Mutating a minibinder against a Halovivax acetyltransferase

The target is a GCN5-like N-acetyltransferase from Halovivax.

Target sequence: MPGSHRNVKERLHSPLRMRIRRLRPERAAVERYVEGLWIPYHRDLSETIESHALVEEDGLTEAVTDHTMDLLDSSSTYLWVAVEGADDAFANLTAADWTYCGFLLGVVEPSPSHFDNRDTFVVGDIYVRDAYRGSGLADRLVDRATSQAQEDGCAELALNVDLENERALAFYERRGFEPSNQRMKLSVQER

Starting binder sequence: MKRRSYKIVIIILRFFRFYKNPEDKERMLREFLERFLKDDPEEEREVYEFVKRIAKSQNQSLI

A model of the two together, with the target as the first chain:
């Protein structure tokens, strides 16, 4: 039974208690995003997709933070983080009592011809931590990106997904995404 | 190319998805090379050329 249906711990991971916030290029917040979400995402991705190995090097967090800061200076780049924490802590994303639950990083790509107004919102990365899988958070992140794309006059959302990433592919198919291109490869290093 | 360098290439390419113009891509690429490969100039050159080749190789074909 929640509350009376399920225990209190389970309710703390409900989508209704998570908030989606746009991250601004504030270094402390970006560093926390990189450590708490970007790195775990790429580590998990490398375990799912052979070609996405992660470099575990000193200076990685700093390099990724630097370039994420650079990306976020553009008004066409969007980074939304999903956070869960104390009621009065939403004003400061660097507060230690926040839990970062997931993120979506996307960018508006302008049409080569501005006449047709066919700008595209490209979803670059989307990630939901394992503890929040099945909570509806990925749907909320895509909904937020969809709303933004509509506000920005984009004709569509677009993304690339590796066929090895079966969970993401199934999610996008359920959301109504349809294939538009395929990258085909032929190995030439036959033994 | 060394296995470590291939991993660096992967990160570079994932950031390339978000830079709009070639000048920003070039700056980001060189900053990564400087940070991770400056002490191995042959490998630095090899990685630079590999990334540039991948960026150029997507010509369309009609069969």
């Amino acid at each position: 039974m929640p509350g009376s249906h399920r225990n209190v711990k389970e309710r703390l991971h409900s989508p209704l208690r998570m908030r989606i916030r746009r991250l601004r290029p504030e270094r402390a917040a970006v560093e926390r995003y990189v450590e708490g979400l970007w790195i775990p995402y790429h580590r998990d991705l490398s375990e799912t997709i052979e070609s996405h190995a992660l470099v575990e090097e000193d200076g990685l967090t700093e390099a990724v933070t630097d370039h994420t800061m650079d990306l976020l200076d553009s008004s066409s780049t969007y980074l939304w983080v999903a956070v869960e924490g104390a009621d009065d802590a939403f004003a400061n994303l660097t507060a230690a009592d926040w839990t970062y639950c997931g993120f979506l990083l996307g960018v508006v790509e302008p049409s080569p011809s501005h006449f047709d107004n066919r700008d595209t919102f490209v979803v670059g990365d989307i990630y939901v931590r394992d503890a929040y899988r099945g909570s509806g958070l990925a749907d909320r992140l895509v909904d937020r990106a969809t709303s933004q794309a509509q506000e920005d006059g984009c004709a569509e959302l677009a993304l690339n997904v590796d066929l090895e990433n079966e969970r993401a592919l199934a999610f996008y198919e359920r959301r109504g995404f349809e294939p538009s291109n395929q990258r085909m490869k032929l190995s030439v290093q036959e033994r | 190319m060394k296995r470590r360098s291939y991993k660096i290439v992967i990160i570079i390419l994932r950031f390339f998805r978000f830079y709009k113009n070639p000048e920003d891509k070039e700056r980001m690429l060189r900053e990564f090379l400087e940070r991770f490969l400056k002490d191995d100039p042959e490998e630095e050159r090899e990685v630079y050329e590999f990334v540039k080749r991948i960026a150029k190789s997507q010509n369309q074909s009609l069969i």

Every structure and outcome here is computed rather than measured, with each effect drawn from a comparison of predicted interfaces.

Q: Predicted gain, loss or no change from p.Arg14Leu with p.Met28Gln?

A: Loss. Arg14, in the binder's first helix, hydrogen-bonds to target Tyr41, His42 and His52 and forms a salt bridge with Asp125, none of which a leucine side chain can do. Met28, in the second helix, rests against target His67. The new design has no reliable placement, and either mutation could be responsible.

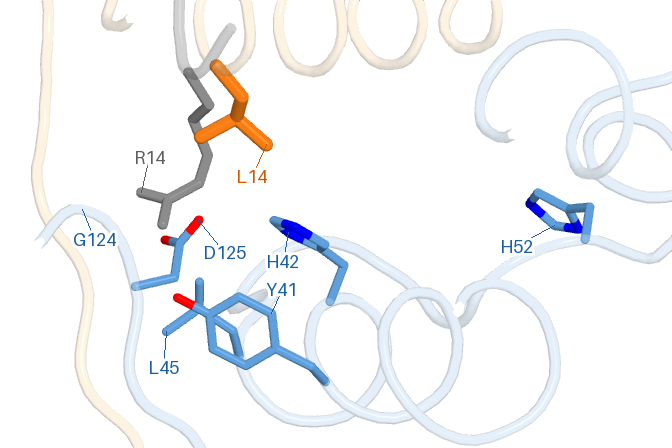
p.Arg14Leu near target Tyr41, His42, His52 and Asp125, with the old side chain gray, the new one orange and target residues blue. Only one of the repeated predictions is pictured each time, with dashes for its possible hydrogen bonds; the text follows the consensus of the predictions, so the two can differ.

Q: Would you expect p.Ile11Leu, p.Arg17Lys and p.Tyr19Asn to help this binder engage the target?

A: No, they should hinder engagement. In the first helix, Ile11 touches target Val55, while Arg17 bonds to Asp125 and the Gly124 backbone. Tyr19, in the following loop, lies against target Leu71 and hydrogen-bonds to His67 and Asp70. Lysine offers fewer hydrogen bonds and asparagine less reach, which may explain why no dependable complex emerges.

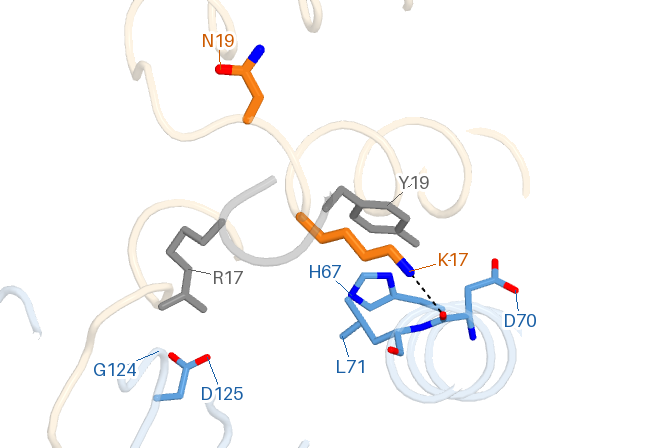
p.Arg17Lys and p.Tyr19Asn with target His67, Asp70, Leu71, Gly124 and Asp125.

Q: Do p.Arg14Asn and p.Met28His hurt or help predicted binding?

A: They hurt. The binder again finds no convincing position. Asparagine is polar but short and uncharged, so polarity alone may not replace arginine's link to target Asp125. Because Met28, beside target His67, also changes, the cause stays open.

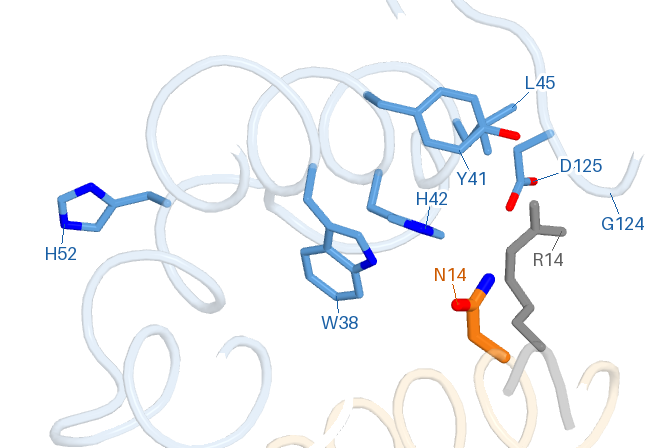
p.Arg14Asn among target Tyr41, His42, His52 and Asp125.

Q: Gain, loss or no change in modelled binding from p.Glu31Leu with p.Phe36Gln?

A: A large loss. Both sit in the second helix, where Glu31 hydrogen-bonds to target His67 and Phe36 covers target Glu57, Gly59 and Ala63. The pair removes a hydrogen-bond acceptor and a broad nonpolar ring, and the placement becomes too uncertain to assign new contacts.

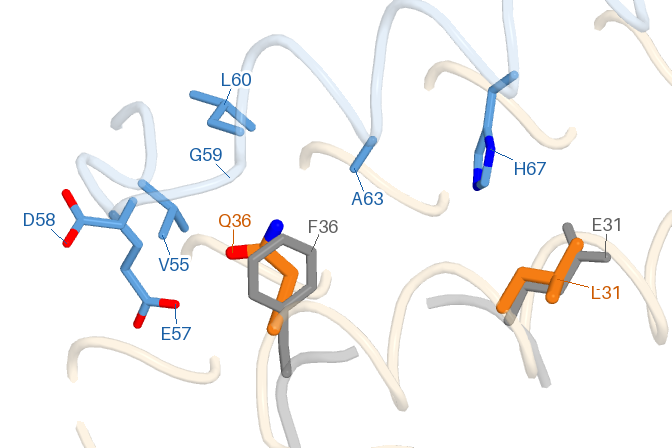
p.Phe36Gln and p.Glu31Leu with target Glu57, Gly59, Ala63 and His67.

Q: Should p.Arg14Ala, p.Phe18Leu and p.Phe36His help the binder engage?

A: No, they should hinder it severely. Phe18, at the end of the first helix, fills a largely nonpolar patch of target Leu71, Leu105, Val107 and Gly124. Shrinking it while stripping Arg14's polar bonds and making position 36 more polar disturbs three sites at once, and no trustworthy complex remains.

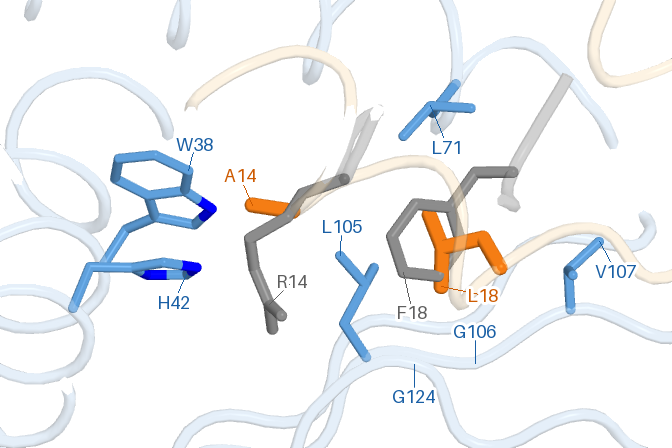
p.Phe18Leu and p.Arg14Ala with target His42, Leu71, Leu105 and Val107.

Q: Say whether p.Phe18Tyr with p.Lys20Pro hurts or helps predicted binding.

A: Neither. Tyr18 keeps the ring's contacts and adds hydrogen bonds to target Asp125 and the Leu105 backbone. In the loop, Pro20 gives up lysine's hydrogen bond to target Ser76 and touches Pro110, while binder Phe32 and Arg35 lose some contact. These effects may cancel. The starting design remains the parent sequence.

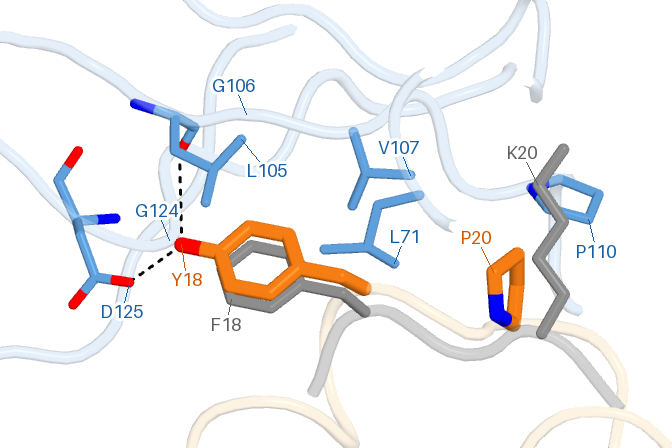
p.Phe18Tyr and p.Lys20Pro with target Leu105, Val107, Pro110 and Asp125.

Q: Predicted gain, loss or no change from p.Lys20Gln with p.Ser57Glu?

A: Gain. Gln20 trades the bond to target Ser76 for a faint brush along the stretch from Val107 to Pro110. Binder position 57, in the third helix, has no lasting contact before or after, and Ile11 leaves target Val55. The contacts do not explain the improvement. This design becomes the parent sequence.

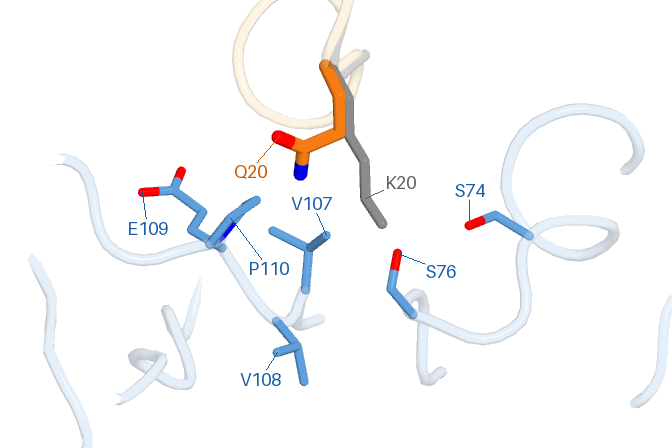
p.Lys20Gln near target Ser76, Val107, Val108, Glu109 and Pro110.

Q: Would you expect p.Phe15Ile, p.Phe18Leu and p.Tyr19Leu to aid engagement?

A: No, they should hinder it. Phe15, in the first helix, meets target Trp38, Val64, His67 and Leu71, and Phe18 and Tyr19 also gather around Leu71. The binder now sits differently, with none of the replacements holding a contact. All three are hydrophobic, so the rings' size and flat shape probably matter.

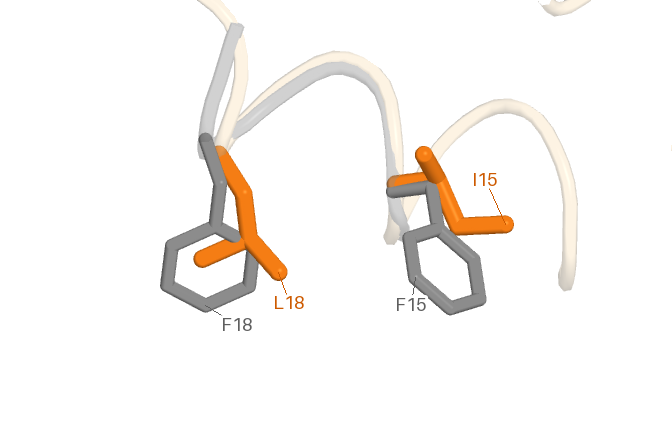
p.Phe18Leu and p.Phe15Ile, with the old binder overlaid on the new pose and no target residue near enough to draw.

Q: Is p.Phe32Leu with p.Phe36Trp expected to hurt or help binding?

A: It should hurt. In the second helix, Phe32 spans target Ala63 and His67, whereas Leu32 reaches only His67. Trp36 keeps target Leu60 and Ala63 and bonds to the Asp58 backbone, but loses Glu57 and Gly59. The binder shifts, suggesting that the two phenylalanines fit this surface better.

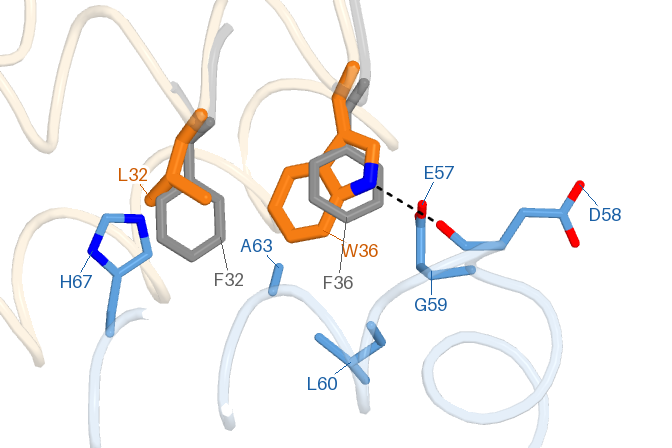
p.Phe36Trp and p.Phe32Leu with target Asp58, Leu60, Ala63 and His67.

Q: Computed gain, loss or no change from p.Arg3Gln with p.Tyr19Phe?

A: Loss. Position 3, early in the first helix, makes no stable contact either way. Phe19 still touches target Leu71 but lacks the hydroxyl that bonds to Asp70, and binder Glu31 now lies near that same negative charge. The missing hydroxyl is the likelier cause, though it is not tested alone.

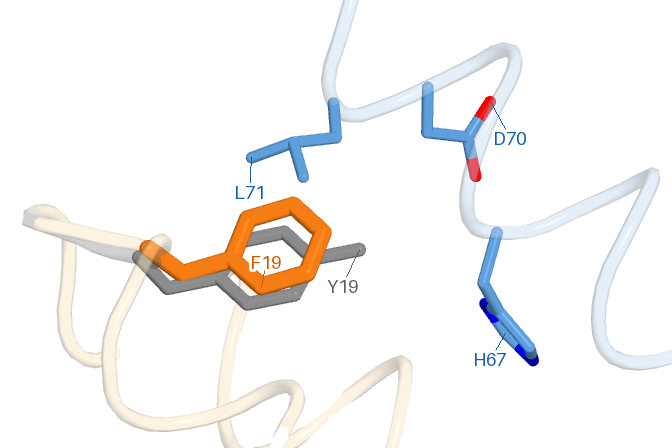
p.Tyr19Phe beside target His67, Asp70 and Leu71.

Q: Would you expect p.Lys7Ser, p.Ile8Leu and p.Ile10Glu to help engagement?

A: Yes, they should help. All lie in the first helix. Ser7 meets target Leu54 where lysine met Val55. Neither isoleucine holds a contact in the parent sequence, but Leu8 reaches target Leu54 and Glu10 reaches His42. Binder Glu57 also gains a backbone hydrogen bond with target Arg183. The first helix may be seating more closely. All three carry into the new parent sequence.

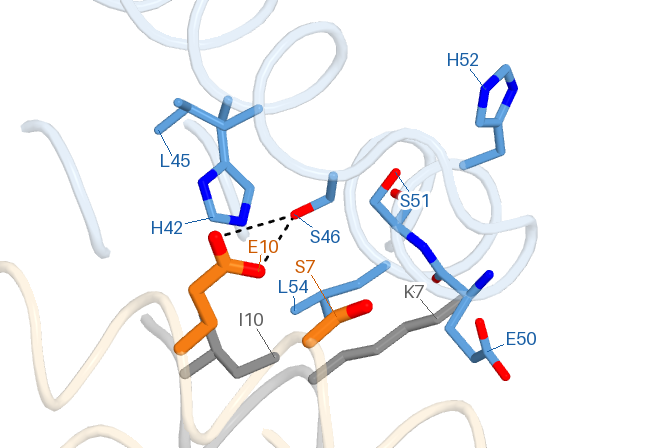
p.Lys7Ser and p.Ile10Glu with target His42, Ser51 and Leu54.

Q: Say whether p.Phe36His with p.Ile63Leu hurts or helps modelled binding.

A: It hurts greatly. Of Phe36's target partners Glu57, Gly59, Leu60 and Ala63, histidine retains only Ala63. The binder moves, and Arg14 loses its salt bridge to target Asp125. Binder residue 63, at the chain's end, has no regular contact in either form, so the smaller, more polar ring at 36 is the probable cause.

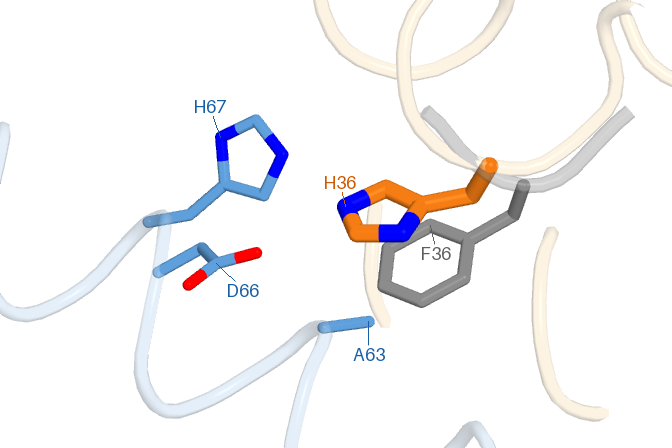
p.Phe36His near target Ala63, Asp66 and His67, with the old binder overlaid on the new pose.

Q: Predicted gain, loss or no change from p.Arg3Lys with p.Glu31Asp?

A: Gain. In the parent sequence, Glu31 now merely touches target His67, and the shorter Asp31 restores a hydrogen bond. Arg3 has come to form a salt bridge with target Glu50, which Lys3 reduces to simple contact, and Arg35 loses its bridge to target Glu62. The better-placed acid may outweigh these losses. Both mutations join the parent sequence.

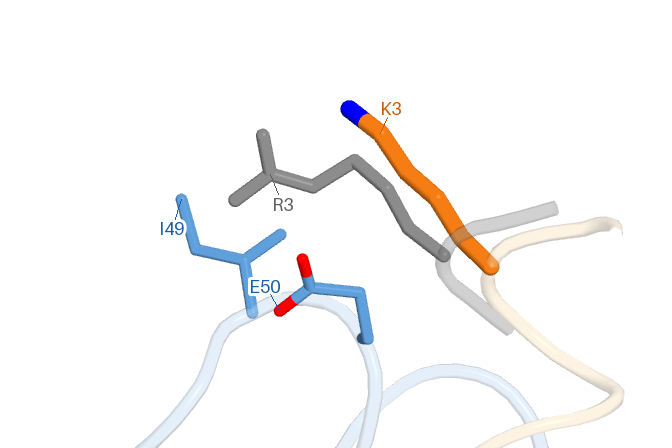
p.Arg3Lys beside target Ile49 and Glu50.

Q: Should p.Tyr6Arg and p.Glu49Arg help the binder engage?

A: No, predicted engagement seems unaffected. Neither position, in the first and third helices respectively, holds onto the target before or after, so the added positive charges find no steady partner. The parent sequence stays as it is.

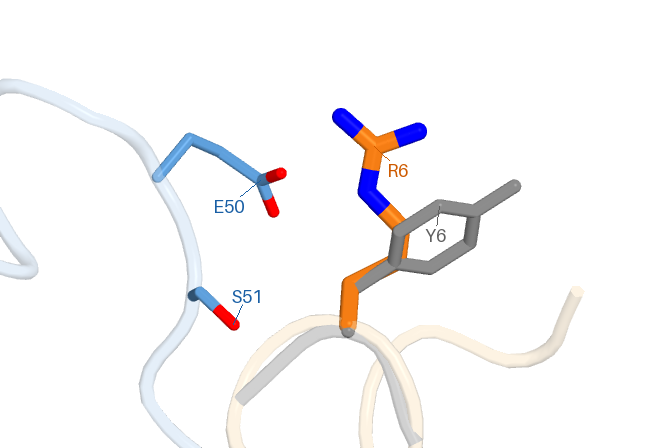
p.Tyr6Arg near target Glu50 and Ser51.

Q: Do p.Phe32Ser and p.Phe36His hurt or help computed binding?

A: They hurt. Ser32 hydrogen-bonds to target His67 and His36 to Asp66, but position 32 loses target Ala63, and position 36 loses Leu54, Gly59 and Leu60. The binder slides, breaking contacts made by Ser7 and Glu10. The new polar bonds apparently cannot repay the lost nonpolar cover.

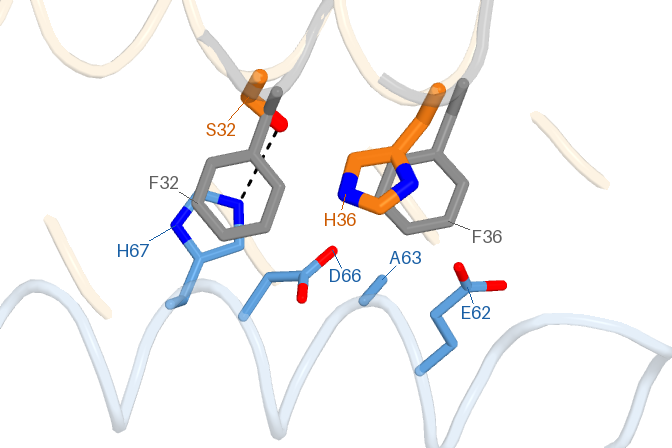
p.Phe36His and p.Phe32Ser with target Ala63, Asp66 and His67, the old binder overlaid on the new pose.

Q: Predicted gain, loss or no change from p.Arg14Gln with p.Phe15Asn?

A: A large loss. Arg14 now only grazes target Tyr41, His42, Leu45 and Asp125, while Phe15 sits firmly against Val64, His67 and Leu71. No credible complex survives. A small amide on that largely nonpolar patch is a plausible cause, though Arg14 may contribute.

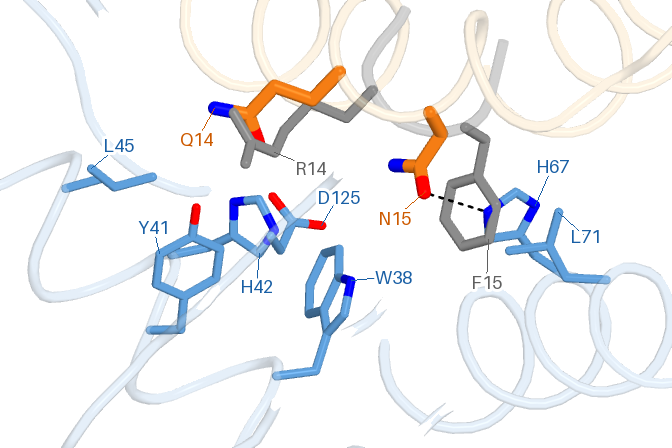
p.Arg14Gln and p.Phe15Asn with target Tyr41, His42, His67, Leu71 and Asp125.

The best design is the last parent sequence, carrying p.Arg3Lys, p.Lys7Ser, p.Ile8Leu, p.Ile10Glu, p.Lys20Gln, p.Glu31Asp and p.Ser57Glu. Its interface is confidently modelled, and its predicted binding is far better than the start's.

Final binder sequence: MKKRSYSLVEIILRFFRFYQNPEDKERMLRDFLERFLKDDPEEEREVYEFVKRIAKEQNQSLI

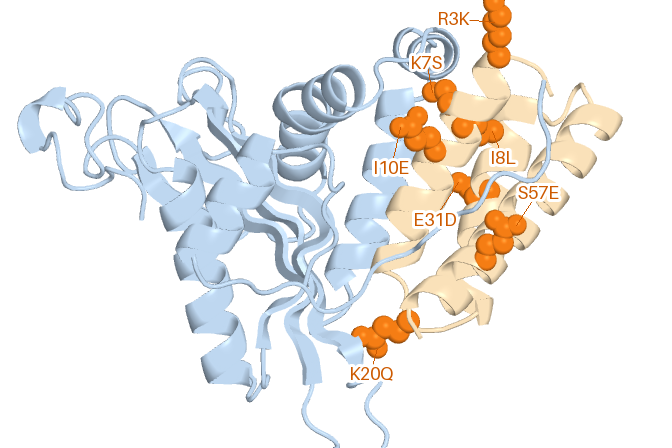
The final complex, with the target pale blue, the binder pale orange and side chains that differ from the start as orange spheres.

For this target, the predictions favor an aromatic core: binder Phe15 against target Val64, His67 and Leu71; phenylalanine, or possibly tyrosine, at 18 against Leu105 and Val107; Phe32 across Ala63 and His67; and Phe36 over Leu54, Gly59, Leu60 and Ala63. Around it, they favor well-placed polar groups, with binder Tyr19 bonding to target Asp70, Asp31 to His67 and Gln20 to the Val108 backbone, and binder Arg4 and Arg35 pairing with target Glu57 and Asp66. In the first helix, small Ser7 and nonpolar Leu8 suit target Leu54, while Glu10 and Ile11 meet His42.

Since mutations always come in groups, individual preferences remain inferences. The predictions argue against smaller or polar substitutes for the rings, tryptophan at 36, and dropping Tyr19's hydroxyl. They also favor keeping Arg14: its contacts fade, yet every design that replaces it fares worse.